Designing a nanobody against the cyanophage baseplate Pam3 plug gp18 domain-containing protein

Target sequence: MIEITLKAGSANAHQRFTQRLGDNLLEFRVNYLAYQEVPLWVLDIYRDGAPVALGLGLNSGAVMTEGYNLPDDIGRLIFVGAEATLDNLGKDNHLVWLPA

Starting nanobody, numbered sequentially rather than by an antibody scheme: QVQLVEYGGGSVQAGGYLRLSCVASGSTSDILEMGWYRQAPGKERELVASILSTGLTAYADSVKGRFTISRDNAKNTVYLQMNSLKPEDTAVYYCAALLESDLTRTYWGQGTQVTVSS

Computed backbone of the complex, before any changes:
């Protein structure tokens, strides 16, 4: 399993990076949507410019773990730890990849 | 299927300390995460601390610097060292586990009462 490093705070409210997950080199776009009725962090994932998964919410509650099955046997993403806020992302919670 | 049993709850004075333990039994080899949650009367259950099988930890802001989570993988046991206890820490403390084989289900212990008097 691999932790995908996320950065908190308003300076990182729109962050974009590449991450290798097994044999896949993926682009992660992570955005804090402050203007929603309930503000949340959202993840979009691309491979070679094509969408792999869009609109994955990272604002899960402290009791429930939200998991996402990625296509093409890339594996699963889970978000664990404290409920994500603008200032705690990647500090008291962790985005984790589990291989297929 | 795992079963979780908490130990170490009790009553202490403010400024005191307690150590909770949670022993996991059953199908423990695929435990991805174990943690401690607490619930005070009339409040929602909240995360206190958690630890991944990799050793990564997470803490609630209210307990940072005072509480430490640790794990003994050989004993399938998770510990919560609680220092500098405050009356606000009074709650039932629950052990929880997440298994890699079924990410949709959280396993819970029965809870142990912690009471901190001023």
């Amino acid at each position: 399993m691999i932790e995908i490093t996320l950065k908190a705070g308003s300076a990182n409210a729109h962050q974009r990076f590449t991450q290798r997950l097994g044999d896949n080199l993926l682009e992660f776009r992570v955005n804090y949507l402050a203007y929603q009725e309930v503000p949340l962090w959202v993840l979009d994932i691309y491979r070679d410019g094509a969408p792999v998964a869009l609109g994955l919410g990272l604002n899960s509650g402290a009791v429930m773990t939200e998991g996402y099955n990625l296509p093409d046997d890339i594996g699963r993403l889970i978000f664990v730890g404290a409920e994500a806020t603008l200032d705690n992302l990647g500090k008291d919670n962790h985005l984790v990849w589990l291989p297929a | 299927q795992v079963q979780l049993v908490e130990y170490g709850g009790g009553s202490v004075q403010a400024g005191g300390y307690l150590r909770l333990s949670c022993v996991a039994s059953g199908s423990t080899s695929d435990i991805l995460e174990m943690g401690w949650y607490r619930q005070a009367p009339g409040k929602e259950r909240e995360l206190v601390a958690s630890i991944l099988s990799t050793g990564l930890t997470a803490y609630a802001d209210s307990v940072k610097g005072r509480f430490t989570i640790s794990r003994d993988n050989a004993k399938n046991t998770v510990y919560l060292q609680m220092n500098s206890l405050k009356p606000e820490d009074t709650a039932v403390y629950y052990c929880a586990a997440l298994l890699e084989s079924d990410l949709t289900r959280t396993y819970w212990g029965q809870g142990t009462q912690v009471t901190v008097s001023s």

All structures and effects on binding described here are computed predictions, not measurements.

1. Does L52I, in the nanobody's CDR2, help or hurt binding to the target? Prediction: It hurts. The replacement only moves a hydrophobic branch closer to the backbone, but neither the starting design nor the variant can be placed reliably on the target, so contacts cannot explain the difference. The starting design remains the baseline, the best design so far.

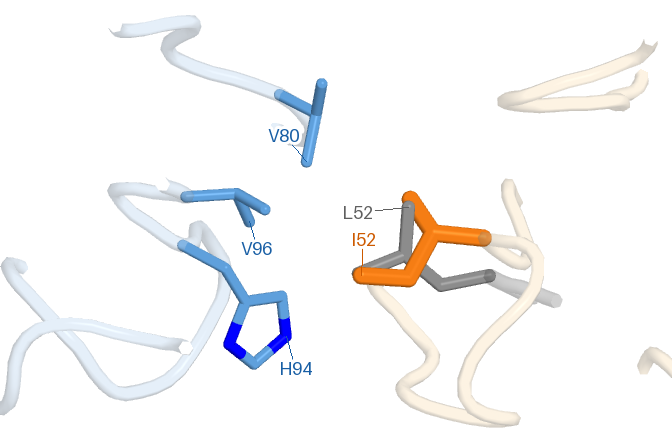
L52I near target V80, H94 and V96, with the old side chain in gray, the new one in orange and target residues in blue. Each close-up shows one of several predicted models, with close polar atoms joined by dashes; only those that persist from model to model count as bonds in the text.

2. Is complex formation favoured or disfavoured by L32F in CDR1 together with T57Y in CDR2? Prediction: Favoured. A credible complex now emerges, with binder F32 against target M1, I78, V96 and L98, a hydrophobic patch that plausibly suits a broad, nonpolar ring. Binder Y57 makes a backbone hydrogen bond to target H94, which need not depend on tyrosine. This variant does not separate the two replacements, and both enter the baseline.

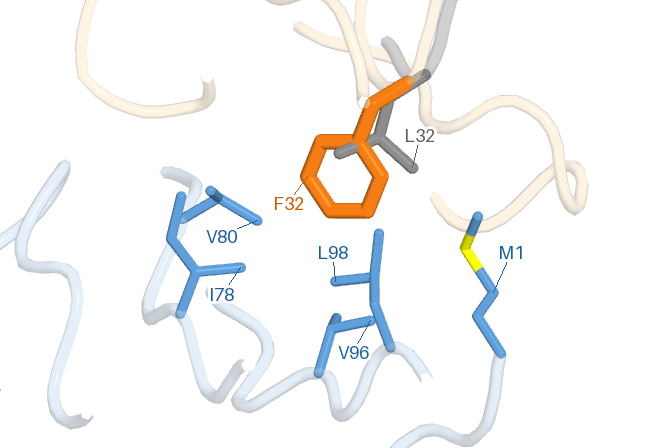
L32F with target M1, I78, V80, V96 and L98.

3. How does the variant with L98R in the binder's CDR3 bind compared with the baseline? Prediction: It binds more tightly. The leucine only grazes target I78 and V80, whereas the long, polar arginine hydrogen-bonds to the backbone of target G61, in a loop. Binder T104 also meets target E66. These gains apparently outweigh the contacts lost between binder L47 and target A82, and between binder A58 and Y59 and target D92. L98R is carried forward.

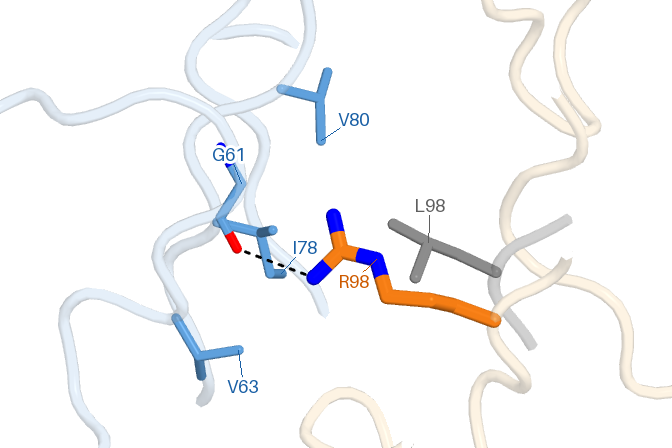
L98R with target G61, V63, I78 and V80.

4. Is Y59D, in CDR2, deleterious to binding? Prediction: Yes, severely. Binder Y59 only brushes target A82 and D92, yet with aspartate there the nanobody has no dependable placement. A negative charge near target D92 could be unwelcome, or the ring may support the nanobody's own structure, but such light contacts do not explain so large a loss. Y59 stays.

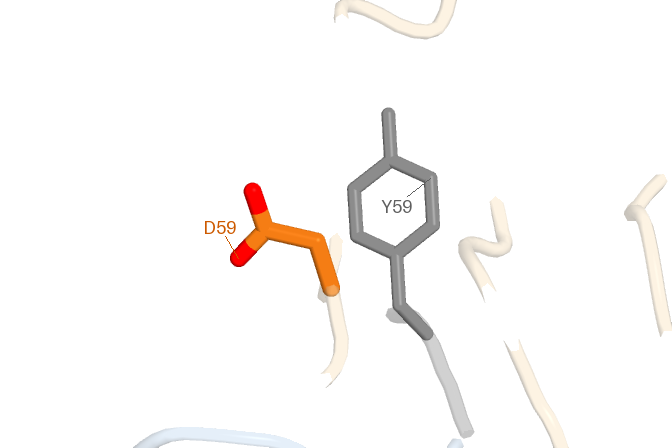
Y59D, with no target residue close enough to be drawn.

5. Would one anticipate the L103M variant, altered in CDR3, to bind less well than the baseline? Prediction: Yes, much weaker binding is anticipated. Binder L103 rests on target R76, I78 and L98, and with methionine no convincing complex is found. Both side chains are hydrophobic, which suggests that leucine's compact, branched shape matters here. The baseline keeps L103.

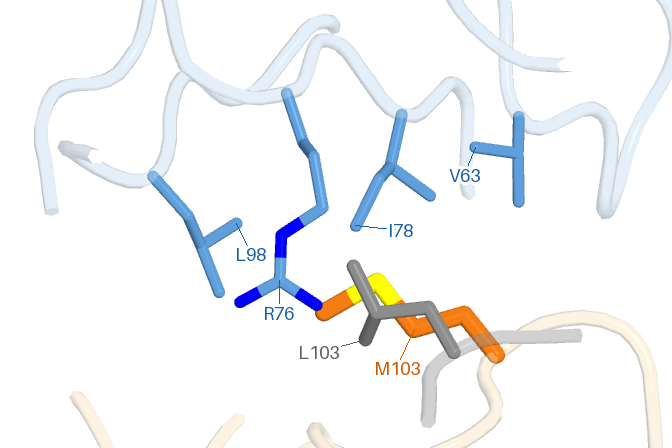
L103M with target V63, R76, I78 and L98.

6. Does T54V, in CDR2, help or hurt binding? Prediction: Neither. Valine swaps threonine's hydroxyl for a methyl group and lies against target M1 just as threonine does, so the hydroxyl seems dispensable. Binder L47 and L52 gain contact with target A82 and M1, respectively, while binder L103 leaves target L98. The replacement is not adopted.

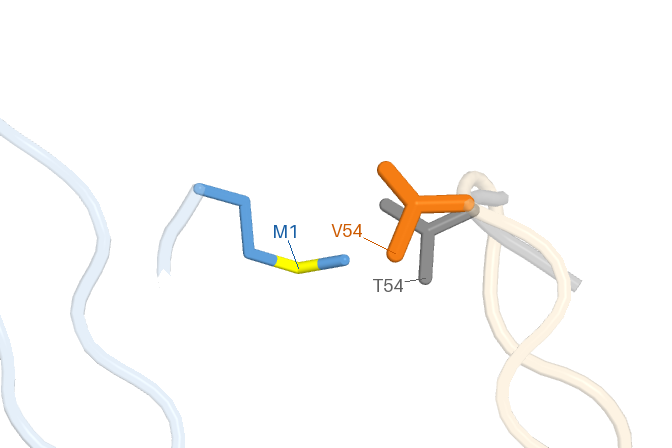
T54V with target M1.

7. Do the CDR3 replacements E100V and L103I favour or disfavour complex formation? Prediction: They disfavour it. Binder V100 keeps the backbone hydrogen bond to target R76, and binder I103 touches target V63, R76 and I78, but both positions lose target L98. Binder F32 also slips off target V80 and V96. New contacts from binder E33 to target V80 and binder A58 to target D92 apparently fail to compensate. Either replacement could be responsible, and neither is kept.

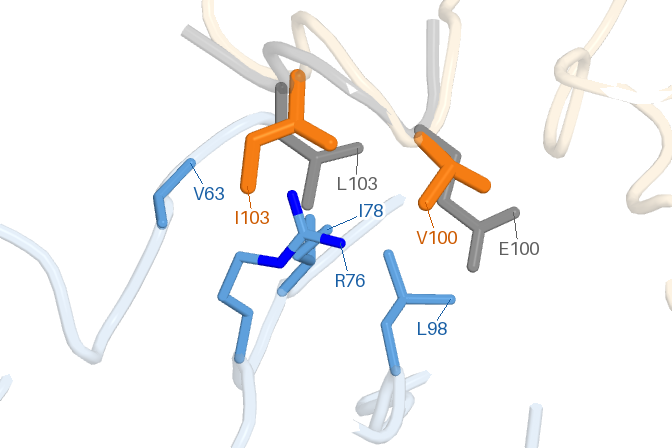
L103I and E100V with target V63, R76, I78 and L98.

8. How does a variant with F32Y, S53A and E100I, one in each CDR, compare with the baseline? Prediction: It binds far more weakly. In the baseline, binder F32 covers the hydrophobic patch, S53 skims target M1, and E100 contacts target R76 and L98. The variant's position is too uncertain to read new contacts from. Burying tyrosine's hydroxyl in the patch may be costly, though that replacement is not isolated. All three are dropped.

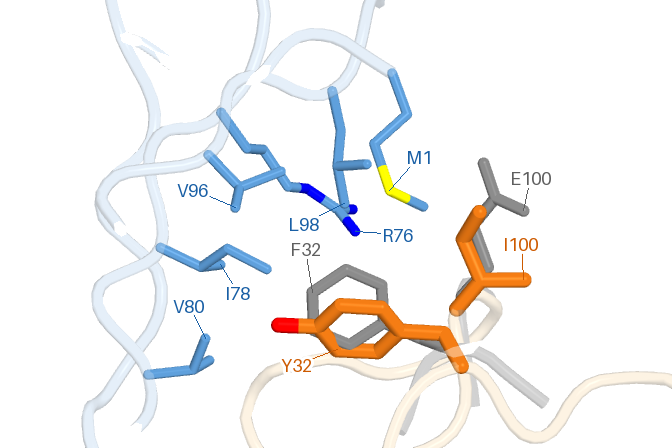
F32Y and E100I with target M1, R76, I78, V80, V96 and L98.

9. Is restoring two starting residues, through F32L and Y57T, deleterious to binding? Prediction: Yes, it is deleterious. Binder L32 still reaches target M1, I78 and L98, but not V80 or V96, while binder T57 preserves the backbone hydrogen bond to target H94. Binder E33, L47 and L52 pick up target V80, A82 and H94, respectively. Reduced coverage of the patch seems the likelier cause of the loss, and the baseline stands.

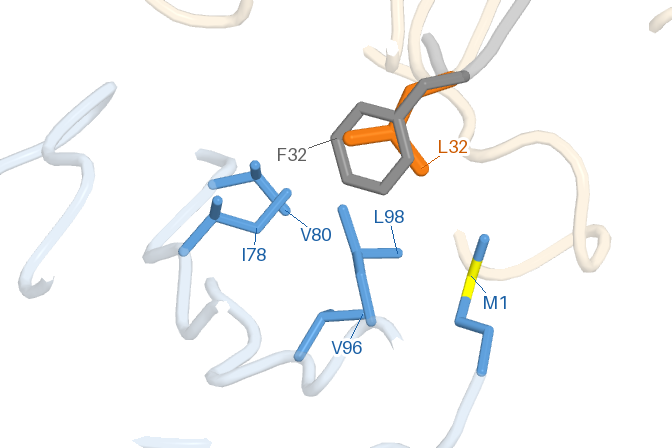
F32L with target M1, I78, V80, V96 and L98.

10. Would one expect F32L alone to weaken binding relative to the baseline? Prediction: Yes, weaker binding is expected. The leucine makes only glancing contact with target M1, I78 and L98. CDR3 loosens too, as binder E100 loses target L98 and binder L103 loses target I78 and L98. This isolates position 32 and suggests that the ring both fills the patch and helps seat the neighbouring loop. F32 is retained.

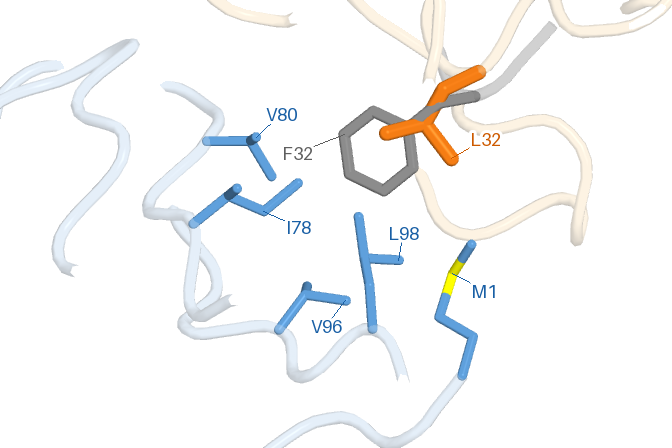
F32L beside target M1, I78, V80, V96 and L98.

11. Does A58S, in CDR2, help or hurt binding? Prediction: It helps. Serine keeps alanine's contact with target G81 and adds a hydrogen bond to the backbone of target D92. It is probably small enough to fit the same space while offering a hydroxyl to a polar partner. Although binder L103 loses contact with target L98, A58S joins the baseline.

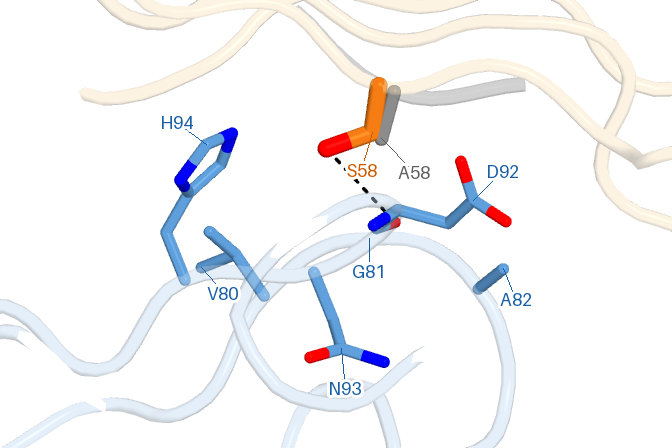
A58S with target V80, G81, A82, D92, N93 and H94.

12. Is complex formation favoured or disfavoured by Y57H and Y59L in CDR2 with E100L in CDR3? Prediction: Strongly disfavoured. Binder H57 loses the backbone hydrogen bond to target H94 and hardly meets it, and binder L59 only grazes target D92. Binder L100 keeps the backbone bond to target R76 and gains target L98, but binder F32 loses target V96. A loosened CDR2 may underlie the loss, though no single replacement can be blamed. None is kept.

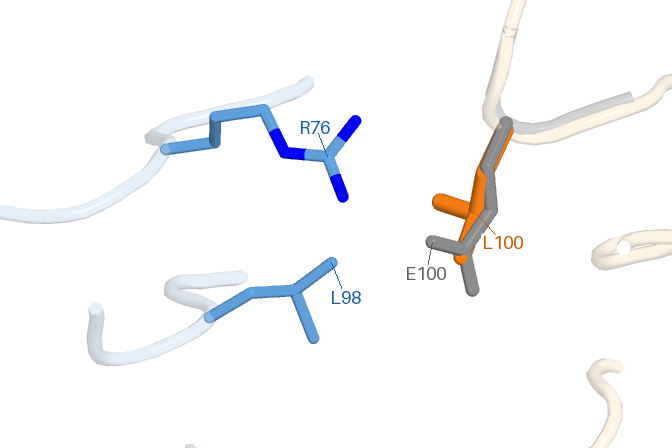
E100L with target R76 and L98, the old binder laid onto the new pose.

13. How does the Y57I variant bind compared with the baseline? Prediction: It binds about as well. Isoleucine makes the same backbone hydrogen bond to target H94 as tyrosine. The main chain appears to do the work along this target strand, with no need for an aromatic ring. The baseline keeps Y57.

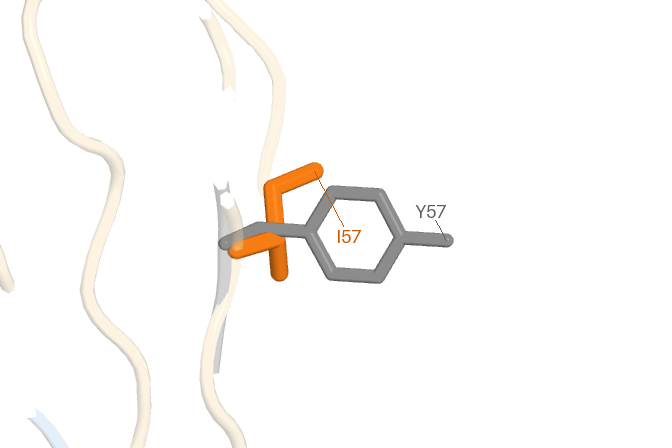
Y57I, with no target residue near enough to be drawn.

14. Is the combination of F32Y, L56F and R98I deleterious to binding? Prediction: Yes, highly so. The baseline has binder F32 on the hydrophobic patch, L56 of CDR2 against target E3 and H94, and R98 bonded to target G61, while the variant has no trustworthy binding arrangement. Isoleucine cannot supply arginine's side-chain hydrogen bond, and the other replacements add bulk at existing contacts, but their effects cannot be separated. The baseline is unchanged.

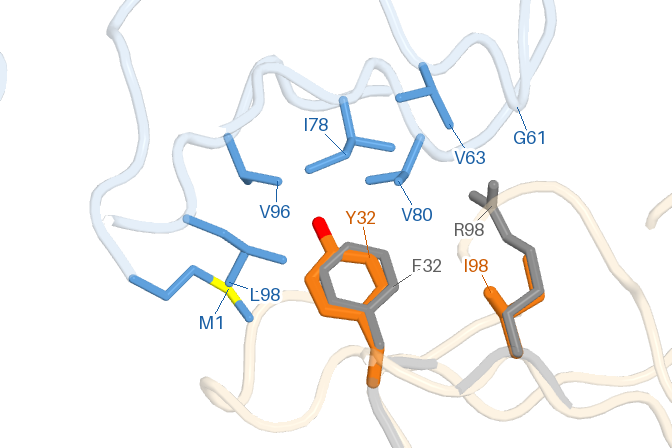
F32Y and R98I, laid onto the earlier design's pose, with target M1, G61, V63, I78, V80, V96 and L98.

15. Would one anticipate weaker binding with S50D, L52W and Y59W, all in CDR2? Prediction: Yes, far weaker. In the baseline, binder L52 nestles against target V80 and V96, while binder S50 lightly touches target G81 and binder Y59 skims target A82 and D92. The variant cannot be positioned with confidence. Two bulky tryptophans and a new charge may be more than this face can accommodate. All three are discarded.

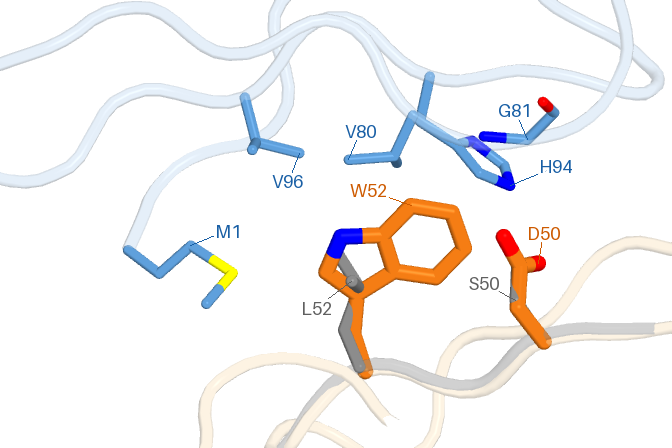
L52W and S50D, laid onto the earlier design's pose, with target M1, V80, G81, H94 and V96.

16. Does pairing F32L with R98L help or hurt binding? Prediction: It hurts. Binder L32 again misses target V80 and V96. Binder L98 settles against target M64 and T65 without the hydrogen bond to G61, and binder T104 leaves target E66. A new salt bridge between binder E100 and target R76 seems insufficient to offset these losses. The result agrees with the single replacements at both positions, and F32 and R98 stay.

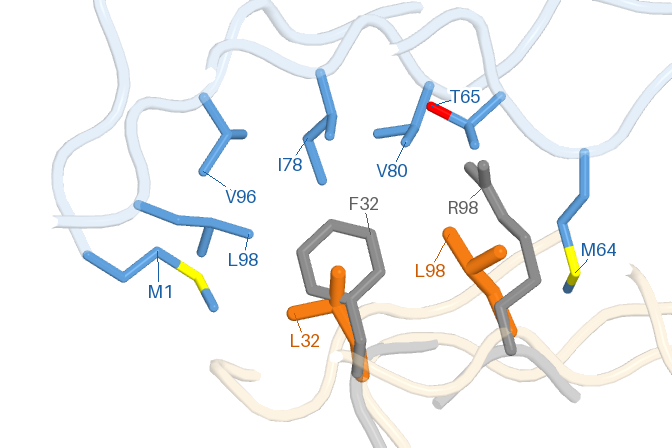
F32L and R98L with target M1, M64, T65, I78, V80, V96 and L98.

17. Is complex formation favoured or disfavoured by R98G? Prediction: Heavily disfavoured. Glycine removes the side chain that touches and hydrogen-bonds to target G61, and no reliable complex is modelled. Leucine also lacks that bond yet still allows a defined complex, so lost bulk or a more flexible CDR3 may add to the damage. The baseline retains R98.

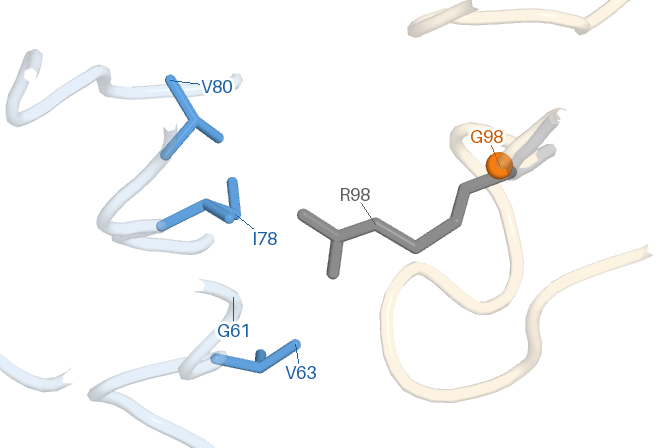
R98G, laid onto the earlier design's pose, with target G61, V63, I78 and V80.

18. How does a variant with T54N and Y57I in CDR2 and T104S in CDR3 compare with the baseline? Prediction: It binds more tightly. Binder N54 still lies against target M1, binder I57 keeps the backbone bond to target H94, and the smaller S104 almost lets go of target E66. Elsewhere, binder L52 gains target M1 and binder L103 gains target V63, so the benefit may come from closer hydrophobic packing nearby. Y57I alone is predicted to be neutral, and the gain cannot be assigned to one replacement. All three are carried forward.

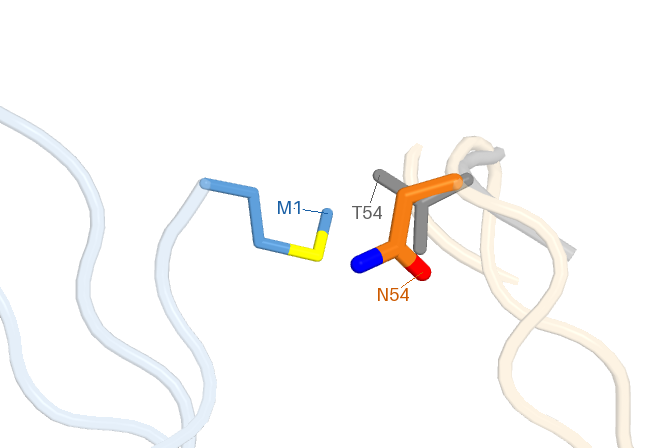
T54N with target M1.

19. Is F32S deleterious to binding? Prediction: Yes, severely. A small polar side chain replaces the ring spanning target M1, I78, V80, V96 and L98, and the nanobody's placement becomes uncertain. Serine presumably leaves bare a patch that leucine at least partly covers. The replacement is not kept.

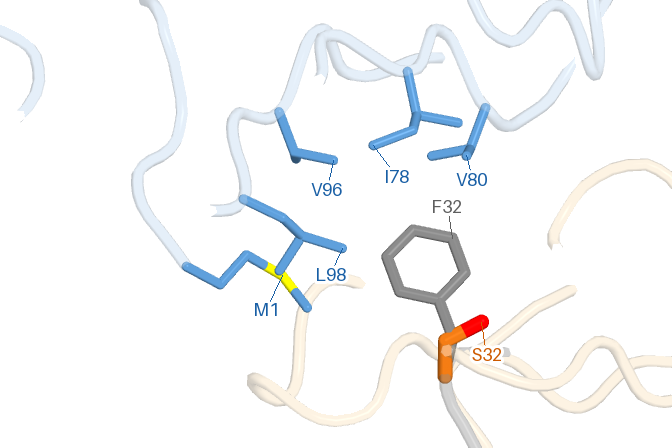
F32S, laid onto the earlier design's pose, with target M1, I78, V80, V96 and L98.

The best design overall is variant 18, which is predicted to bind far better than the starting nanobody and has a confidently modelled interface. Relative to the start, it carries L32F, T54N, T57I, A58S, L98R and T104S.

Final sequence: QVQLVEYGGGSVQAGGYLRLSCVASGSTSDIFEMGWYRQAPGKERELVASILSNGLISYADSVKGRFTISRDNAKNTVYLQMNSLKPEDTAVYYCAARLESDLSRTYWGQGTQVTVSS

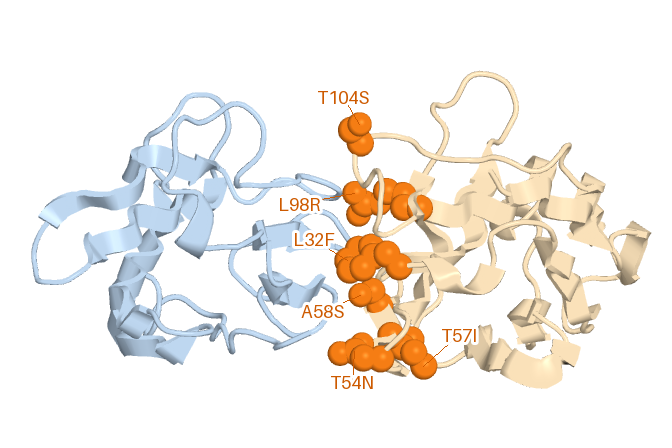
The whole final complex, with the target in pale blue, the binder in pale orange and side chains that differ from the start as orange spheres.

What does this target want from a binder?

The predictions favour nonpolar cover for the patch formed by target M1, I78, V80, V96 and L98. Phenylalanine at binder position 32 provides it best among the residues tried. It is flanked by binder L52, on target M1, V80 and V96, and binder L103, on target V63 and I78.

Around that patch, they favour hydrogen bonds to the backbone of the target's loops, from arginine at binder position 98 to target G61 and from serine at binder position 58 to target D92. Binder position 57 holds target H94 through a backbone bond and accepts tyrosine or isoleucine. The final model also has salt bridges from binder E100 to target R76 and from framework K64 to target D92, though neither is tested alone.

The predictions argue against shrinking binder F32, exchanging R98 for leucine or glycine, and placing methionine at 103 or aspartate at 59. Combinations that put tyrosine at 32 or tryptophans in CDR2 also fare very poorly, although the individual causes remain uncertain.